# Shaping a nanobody against a NifX-family protein

The target is a predicted Fe-Mo cluster-binding protein of the NifX family from Sharpea, and the sequence used here may represent one domain of it.

Target sequence: MKIAVPFENENVYSDFGSAKQFKVYNIEDQSIKSTQILDTKGIKFGALAVLLNEHDVKLVLLDEVSKGSASALKTNGIQYEEHVTGNCDSCVKEYLSREE

The binder is a nanobody (VHH) of 121 residues.

Starting design: QVQLQESGGGLVQAGGSLRLSCTYSGQTSSIQLIGWFRQAPGKERETVATILMEEGFTQYADAVKGRFTISRDNAKDTVYLEMNSLKPEDTAVYYCASFVRVGHGRFEMNWGQGTQVTVSS

The predicted pose of the binder on its target:
């Protein structure tokens, strides 16, 4: 499965809808197998949910998200966890340790 | 499979107003979202405003909040961008785009031809 994080300078970017990049983590057997940086290329807001769905993202770890963007994520079958801050890699590793 | 046509651009003095129209046709039930975008010469394209077609949620770039309004008229298959208090920095080609799911986790973007907005100081 793939997890995405709004990304700036190794950290979770605070506003999902305005993120210029996402770090996308390919997860297999509860471990990070690979990562990529996804450039949003000027796409913002709810349109980001469509972009993430095109890259097969199933979960977003994020800090803040608007109601409109959250609705777009749900419509695109993407789950999200709010109030995630700090180093992106650490956030994903912590998430995986909770899921076991 | 979705066609978009913009209209309503033109030359206007700073402080003036314009309303852009984006008329959509084709397989319109598959459109999840329509957005207005703009590109000034020598700059990257940027998102101005978006509207979710089913839910009606709208979002705006900081530079246009309080001045621009995106809205939808379902009877006319049209999305509008009402632009007030225009500034010279709003000068750009304005595009509408539709974001459509096409199955297998893929999406399709369809762009209009663009309409020029020029704001003179």
């Amino acid at each position: 499965m793939k997890i995405a994080v709004p990304f700036e300078n190794e950290n979770v970017y605070s506003d999902f809808g305005s993120a210029k990049q996402f770090k996308v983590y390919n997860i297999e057997d509860q471990s990070i197998k690979s990562t990529q940086i996804l450039d949003t290329k000027g796409i913002k807001f709810g349109a980001l949910a469509v972009l993430l769905n095109e890259h097969d993202v199933k979960l977003v770890l994020l800090d803040e998200v608007s109601k409109g963007s959250a609705s777009a994520l749900k419509t695109n079958g993407i789950q999200y966890e709010e109030h995630v801050t700090g180093n992106c890699d650490s956030c994903v590793k912590e998430y995986l340790s909770r899921e076991e | 499979q979705v066609q978009l046509q913009e209209s309503g651009g033109g030359l206007v003095q700073a402080g003036g107003s314009l309303r852009l129209s984006c008329t959509y046709s084709g397989q319109t039930s598959s459109i999840q979202l329509i957005g207005w975008f703009r590109q000034a010469p020598g700059k990257e394209r940027e998102t101005v405003a978006t509207i979710l077609m089913e839910e009606g949620f709208t979002q705006y770039a900081d530079a246009v909040k309080g001045r621009f309004t995106i809205s939808r008229d379902n009877a006319k298959d049209t999305v509008y961008l009402e632009m007030n208090s225009l500034k010279p920095e709003d000068t750009a080609v304005y595009y509408c785009a539709s974001f459509v799911r096409v199955g297998h986790g893929r999406f399709e973007m369809n762009w209009g031809q663009g309409t020029q907005v020029t704001v003179s100081s």

Residues are numbered sequentially along each chain, without an antibody numbering scheme. The target's site includes a loop from K41 to F45 that leads into a helical stretch bearing G46, A47, V50, N53 and E54. Nearby, loop residue S66 leads into another helical stretch, running from K67 to N76. The nanobody meets this surface with its three CDR loops and part of its framework.

Every structure and outcome described here comes from computation, and no affinity has been measured. Each candidate carries one substitution in the binder and is compared with the working design, the best one found up to that point.

## Side chains facing the target's S71, T75 and N76

Q: What happens when E55D shortens an acidic side chain in CDR2?

A: Predicted affinity falls sharply. The binder's E55 forms hydrogen bonds with the target's S71 and T75, whereas the aspartate candidate has no reliable modelled pose. Aspartate keeps the charge but is one methylene shorter, so the carboxylate may no longer reach those hydroxyl groups. E55 stays.

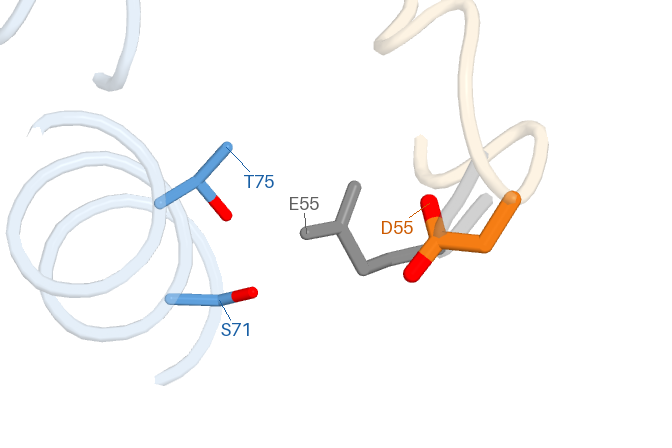
E55D beside the target's S71 and T75, with the old side chain in gray, the new one in orange and target residues in blue. Dashes in these pictures mark polar contacts in a single prediction; the text follows the consensus of the predictions, so the two can differ.

Q: How does R101W, which puts a large aromatic ring in CDR3, affect the design?

A: Predicted binding is weaker. The binder's R101 only grazes the target's N76, and tryptophan finds no lasting contact at all. Meanwhile the binder's F107 leaves the target's E54 and settles against N53 and N76. The ring seems to disturb the loop without gaining a surface of its own, and arginine is retained.

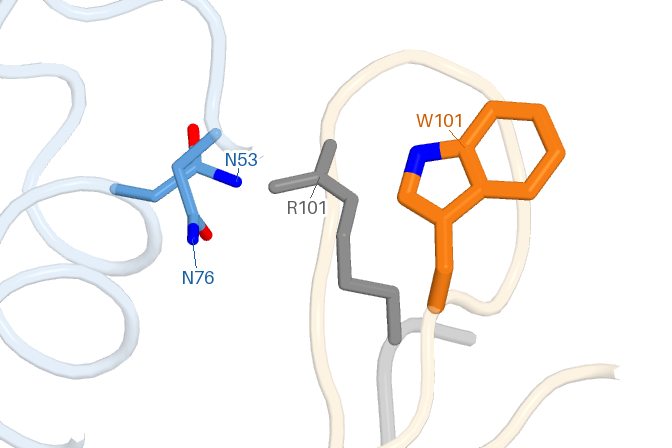
R101W shown with the target's N53 and N76.

## CDR1 and the surface between the helices

Q: Can methionine stand in for leucine in CDR1, as in L33M?

A: The substitution is predicted to be strongly deleterious. The binder's L33 rests on the target's G46 and A47, and with methionine the complex cannot be modelled with confidence. These small target residues let a side chain come close to the helix backbone, where leucine's forked tip may fit better than a longer, more flexible chain. L33 remains.

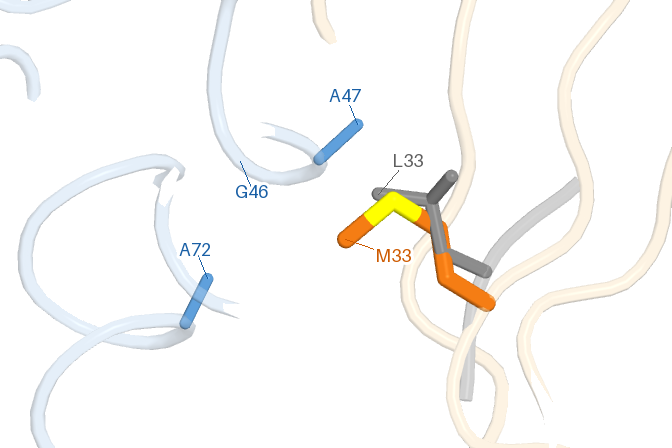
L33M near the target's G46, A47 and A72.

Q: What does Q32F do at the neighbouring CDR1 position?

A: Predicted affinity rises. The binder's Q32 lies against the target's T75, while phenylalanine keeps that contact and also reaches V50 and A72. The ring thus spans both helical stretches, probably covering nonpolar surface that a polar amide suits poorly. Elsewhere, the binder's L52 loses the target's A72, and the binder's F107 trades E54 for N76. Q32F enters the working design.

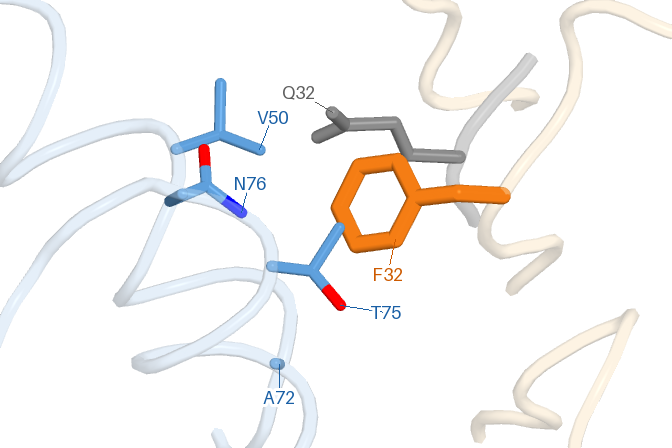
Q32F shown with the target's V50, A72, T75 and N76.

Q: How does L33I fare, given that isoleucine is an isomer of leucine?

A: Binding is predicted to be weaker. Leucine touches both G46 and A47 of the target, but isoleucine keeps only G46. Branching closer to the backbone apparently takes bulk away from where A47 can meet it. Together with the methionine result, this suggests that shape matters here as well as hydrophobicity. Leucine is kept.

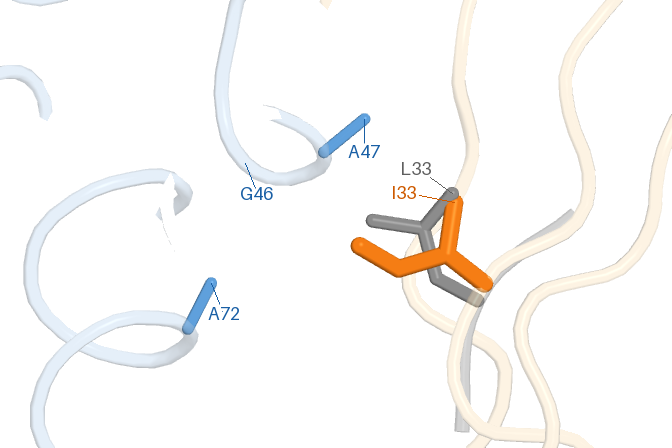
L33I near the target's G46, A47 and A72.

## Framework and CDR2 around the target's F45 and G68

Q: What follows from T50I, which swaps a framework threonine for a larger, nonpolar residue?

A: Predicted affinity falls. In the working design, the binder's T50 just brushes the target's F45, whereas isoleucine packs against F45 and G46. The binder's L52 also regains the target's A72, and its Q59 forms a hydrogen bond to the backbone of the target's G46. However, the binder's L33 loses G46. The added bulk may displace that leucine, at a cost the new contacts do not repay. T50 stays.

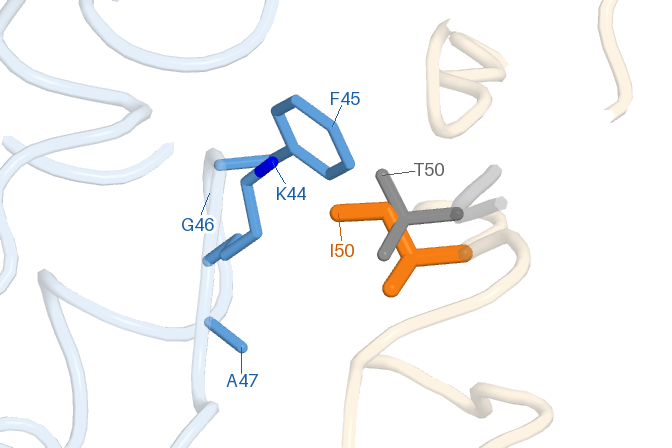
T50I alongside the target's K44, F45, G46 and A47.

Q: What is the effect of placing an aromatic ring in CDR2 with L52F?

A: Predicted binding is much weaker. The binder's L52 sits against the target's G68, and the phenylalanine candidate yields no dependable pose. Because glycine has no side chain, this position faces the helix backbone directly, and a rigid ring may be too large for the space. Leucine is retained.

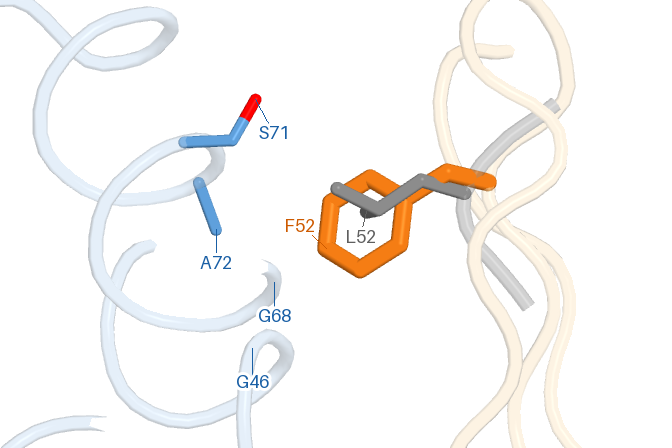
L52F shown with the target's G46, G68, S71 and A72.

## CDR3 beside the target's V50 and E54

Q: How does the design respond to a proline in CDR3, introduced by E108P?

A: The substitution is predicted to be beneficial. The binder's E108 has no stable contact with the target, while proline packs against the target's V50 and E54.

The rest of the loop shifts too. The binder's R101 now meets the target's T75, and its V102 meets N53 and N76. In exchange, the binder's G105 loses a backbone hydrogen bond to the target's N53, and its F107 leaves N76. Proline plausibly supplies a small nonpolar surface while holding the loop in a useful shape, and removing a negative charge near the target's E54 may also help. E108P joins Q32F in the working design.

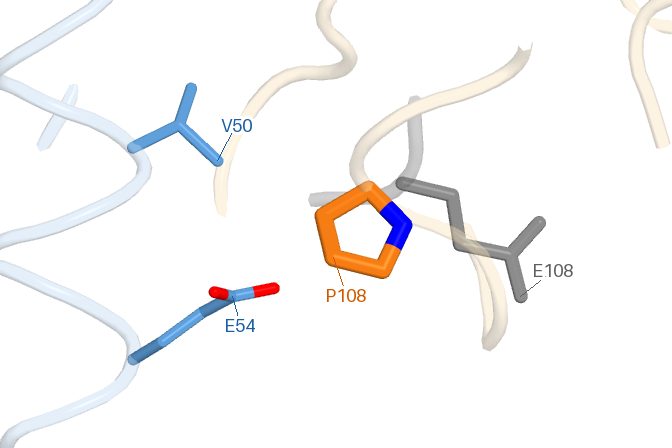
E108P beside the target's V50 and E54.

## Residues around the target's F45, G46 and A72

Q: What happens when L33Q brings a polar amide into CDR1?

A: Predicted affinity drops steeply. Leucine covers the target's G46 and A47, but with glutamine no trustworthy pose emerges. An amide pressed against this patch would probably lack hydrogen-bond partners. Since methionine and isoleucine also fall short, polarity is unlikely to be the whole explanation, and leucine's particular shape seems important. L33 stays.

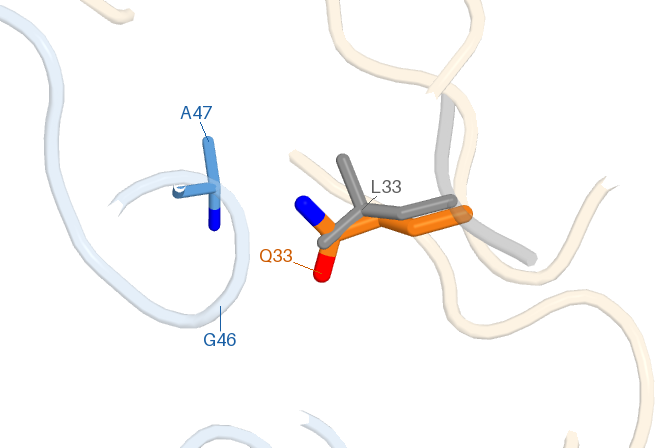
L33Q next to the target's G46 and A47.

Q: What about a smaller framework side chain, as in T50A?

A: This is predicted to be deleterious. The binder's T50 lightly touches the target's K44 and F45, and alanine keeps only a faint contact with F45. So small a difference does not readily explain the result. With isoleucine also disfavored, threonine may offer the appropriate size or a useful hydroxyl group, and it is kept.

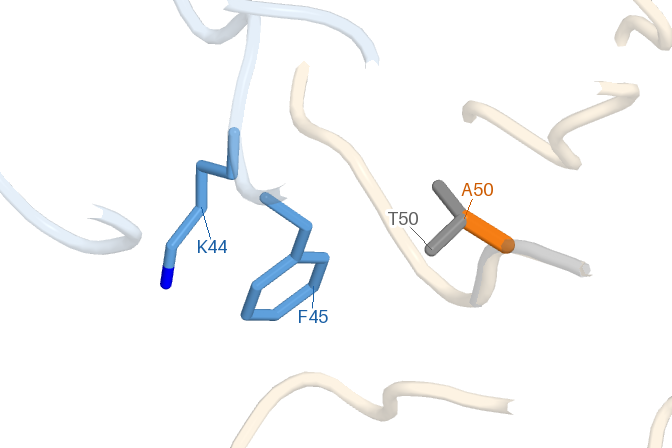
T50A beside the target's K44 and F45.

Q: How does L52F behave now that the working design contains P108?

A: Predicted binding is again much weaker, although this time there is a pose to inspect. Leucine contacts the target's G68, and phenylalanine contacts both G68 and A72. Around it, the binder's F32 loses the target's N76, its F57 loses S71, and its Q59 loses a hydrogen bond to S69. The ring appears to make room for itself at its neighbours' expense. L52 remains.

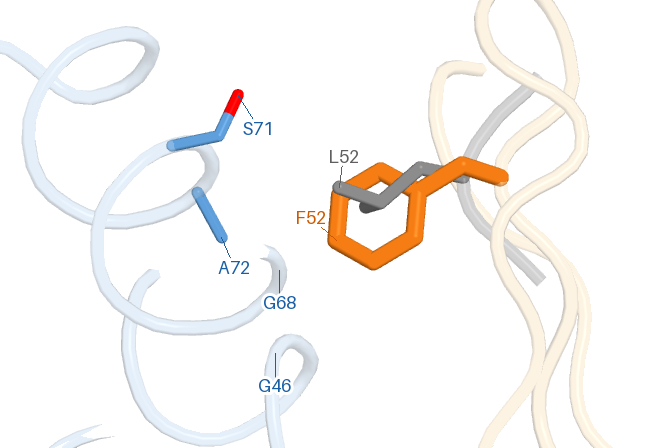
L52F in the P108 background, shown with the target's G46, G68, S71 and A72.

Q: Does an aliphatic side chain serve in place of the CDR1 ring, as in F32I?

A: Predicted affinity falls. The binder's F32 now lies against the target's V50, A72, T75 and N76, whereas isoleucine reaches only T75, as the original glutamine did. The binder's R101 also loses the target's T75, and its V102 loses N53. This suggests that the breadth of the ring matters beyond its being nonpolar. Phenylalanine stays.

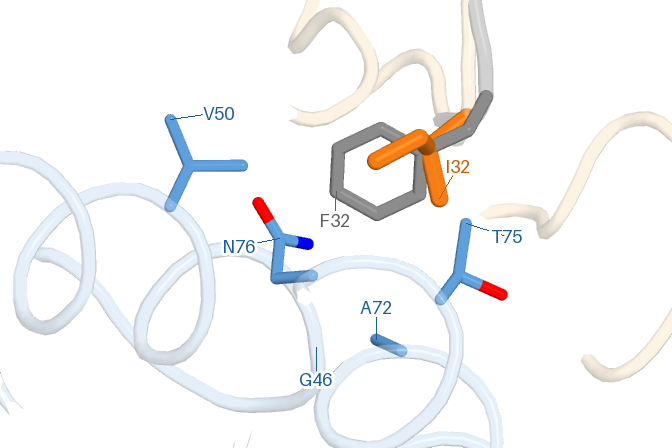
F32I shown with the target's G46, V50, A72, T75 and N76.

## Packing against the target's V50 and G68

Q: What does M109I, a change to a branched side chain in CDR3, produce?

A: Predicted binding is stronger. The binder's M109 touches the target's I43, V50 and L51, while isoleucine touches only V50, so the contacts alone do not account for the gain. One possibility is that the less flexible side chain steadies the loop beside P108. M109I is carried forward with Q32F and E108P.

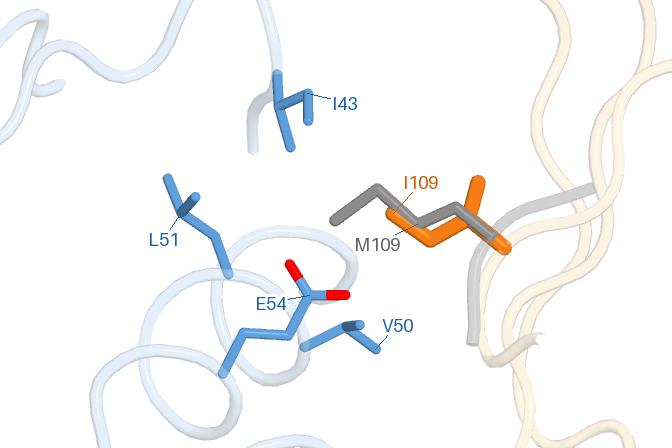
M109I near the target's I43, V50, L51 and E54.

Q: What happens when L52S puts a small polar residue in CDR2?

A: The substitution is predicted to be roughly neutral. Leucine's contact with the target's G68 disappears, and serine makes no persistent contact in its place. That packing therefore seems to contribute little. Read alongside the phenylalanine candidates, the result suggests that this position tolerates lost bulk far better than added bulk. The working design keeps L52.

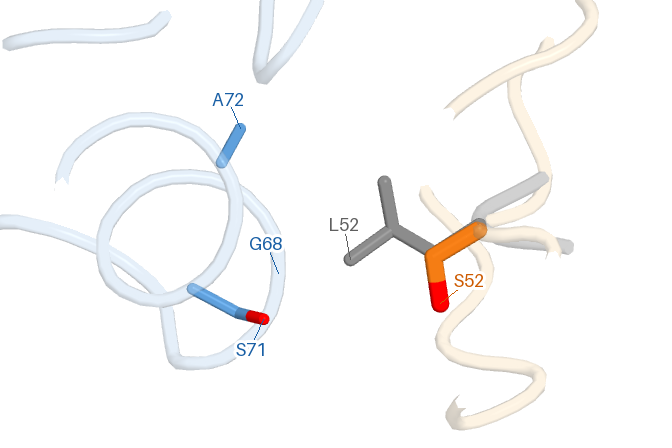
L52S shown with the target's G68, S71 and A72.

Q: How does P108S, replacing the CDR3 proline with serine, compare?

A: Affinity is predicted to fall. Proline packs on the target's V50 and E54, but serine holds no steady contact. The binder's G105 recovers its backbone hydrogen bond to the target's N53, and its F107 moves onto V50 and T75. At the same time, the binder's F32, R101 and V102 lose the target's N76, T75 and N53, respectively.

Serine is uncharged too, so removing glutamate's charge is unlikely to explain all of proline's advantage. The ring's packing and its restraint of the backbone are likelier reasons, and P108 stays.

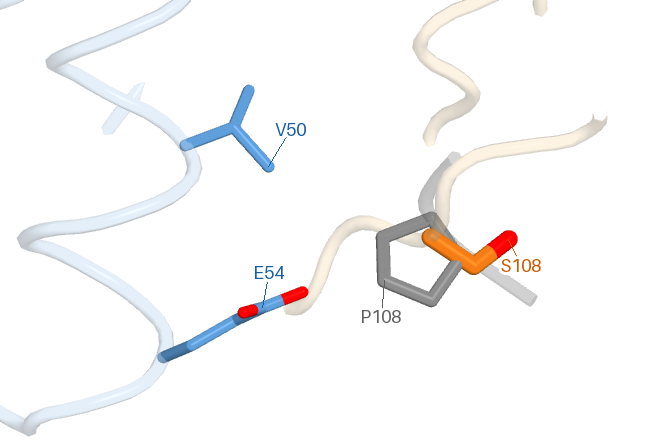
P108S beside the target's V50 and E54.

Q: What is the result of F99L, which exchanges a CDR3 ring for a smaller hydrophobic side chain?

A: It is predicted to be highly deleterious. The binder's F99 packs against the target's A47 and V50, and with leucine the binder cannot be placed with confidence. Leucine may be too small to fill this space or to support the surrounding loop. F99 is retained.

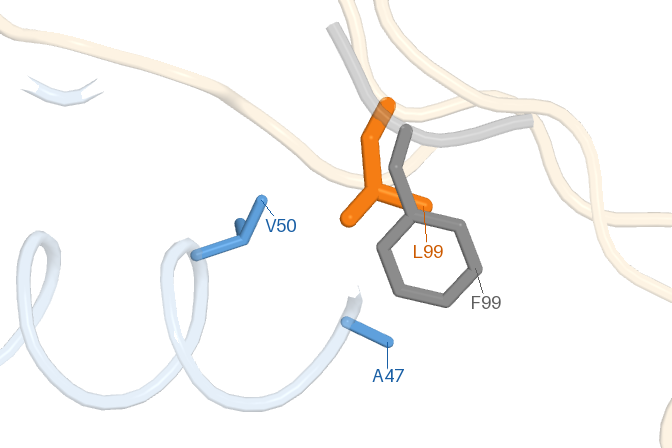
F99L next to the target's A47 and V50.

## What this target wants from a binder

The best design overall combines Q32F, E108P and M109I. Its interface is modelled with confidence, and its predicted binding is far stronger than that of the starting nanobody.

Final design: QVQLQESGGGLVQAGGSLRLSCTYSGQTSSIFLIGWFRQAPGKERETVATILMEEGFTQYADAVKGRFTISRDNAKDTVYLEMNSLKPEDTAVYYCASFVRVGHGRFPINWGQGTQVTVSS

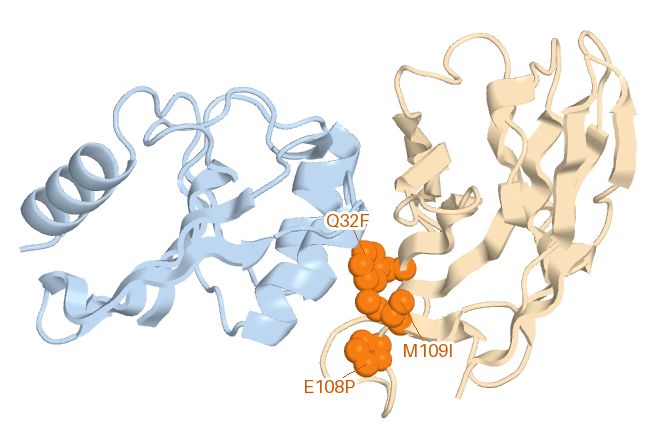
The whole final complex, with the target in pale blue, the binder in pale orange and the side chains that differ from the start as orange spheres.

The predictions favor closely fitted nonpolar side chains over the target's G46, A47, V50 and A72. In the binder, that means phenylalanine at 32 to bridge the helical stretches, leucine at 33 against the target's G46 and A47, and phenylalanine at 99 against A47 and V50. In CDR3, proline at 108 and isoleucine at 109 are preferred beside the target's V50, with R101 and V102 reaching toward its T75, N76 and N53.

At the polar edge, the predictions favor glutamate at binder position 55, long enough to hydrogen-bond with the target's S71, and threonine at binder position 50. The binder's T47 hydrogen-bonds to the backbone of the target's G42 and K44, its Q59 to S66 and S69, and its F57 packs on K67 and G68, although no candidate tests these positions.

The predictions argue against an aromatic ring at binder position 52, where leucine or serine will do, and against tryptophan at 101. They also discourage shortening E55, shrinking F32 or F99, and replacing L33 even with a similar residue. On this surface, the shape and reach of a side chain appear to matter more than how many neighbours it touches.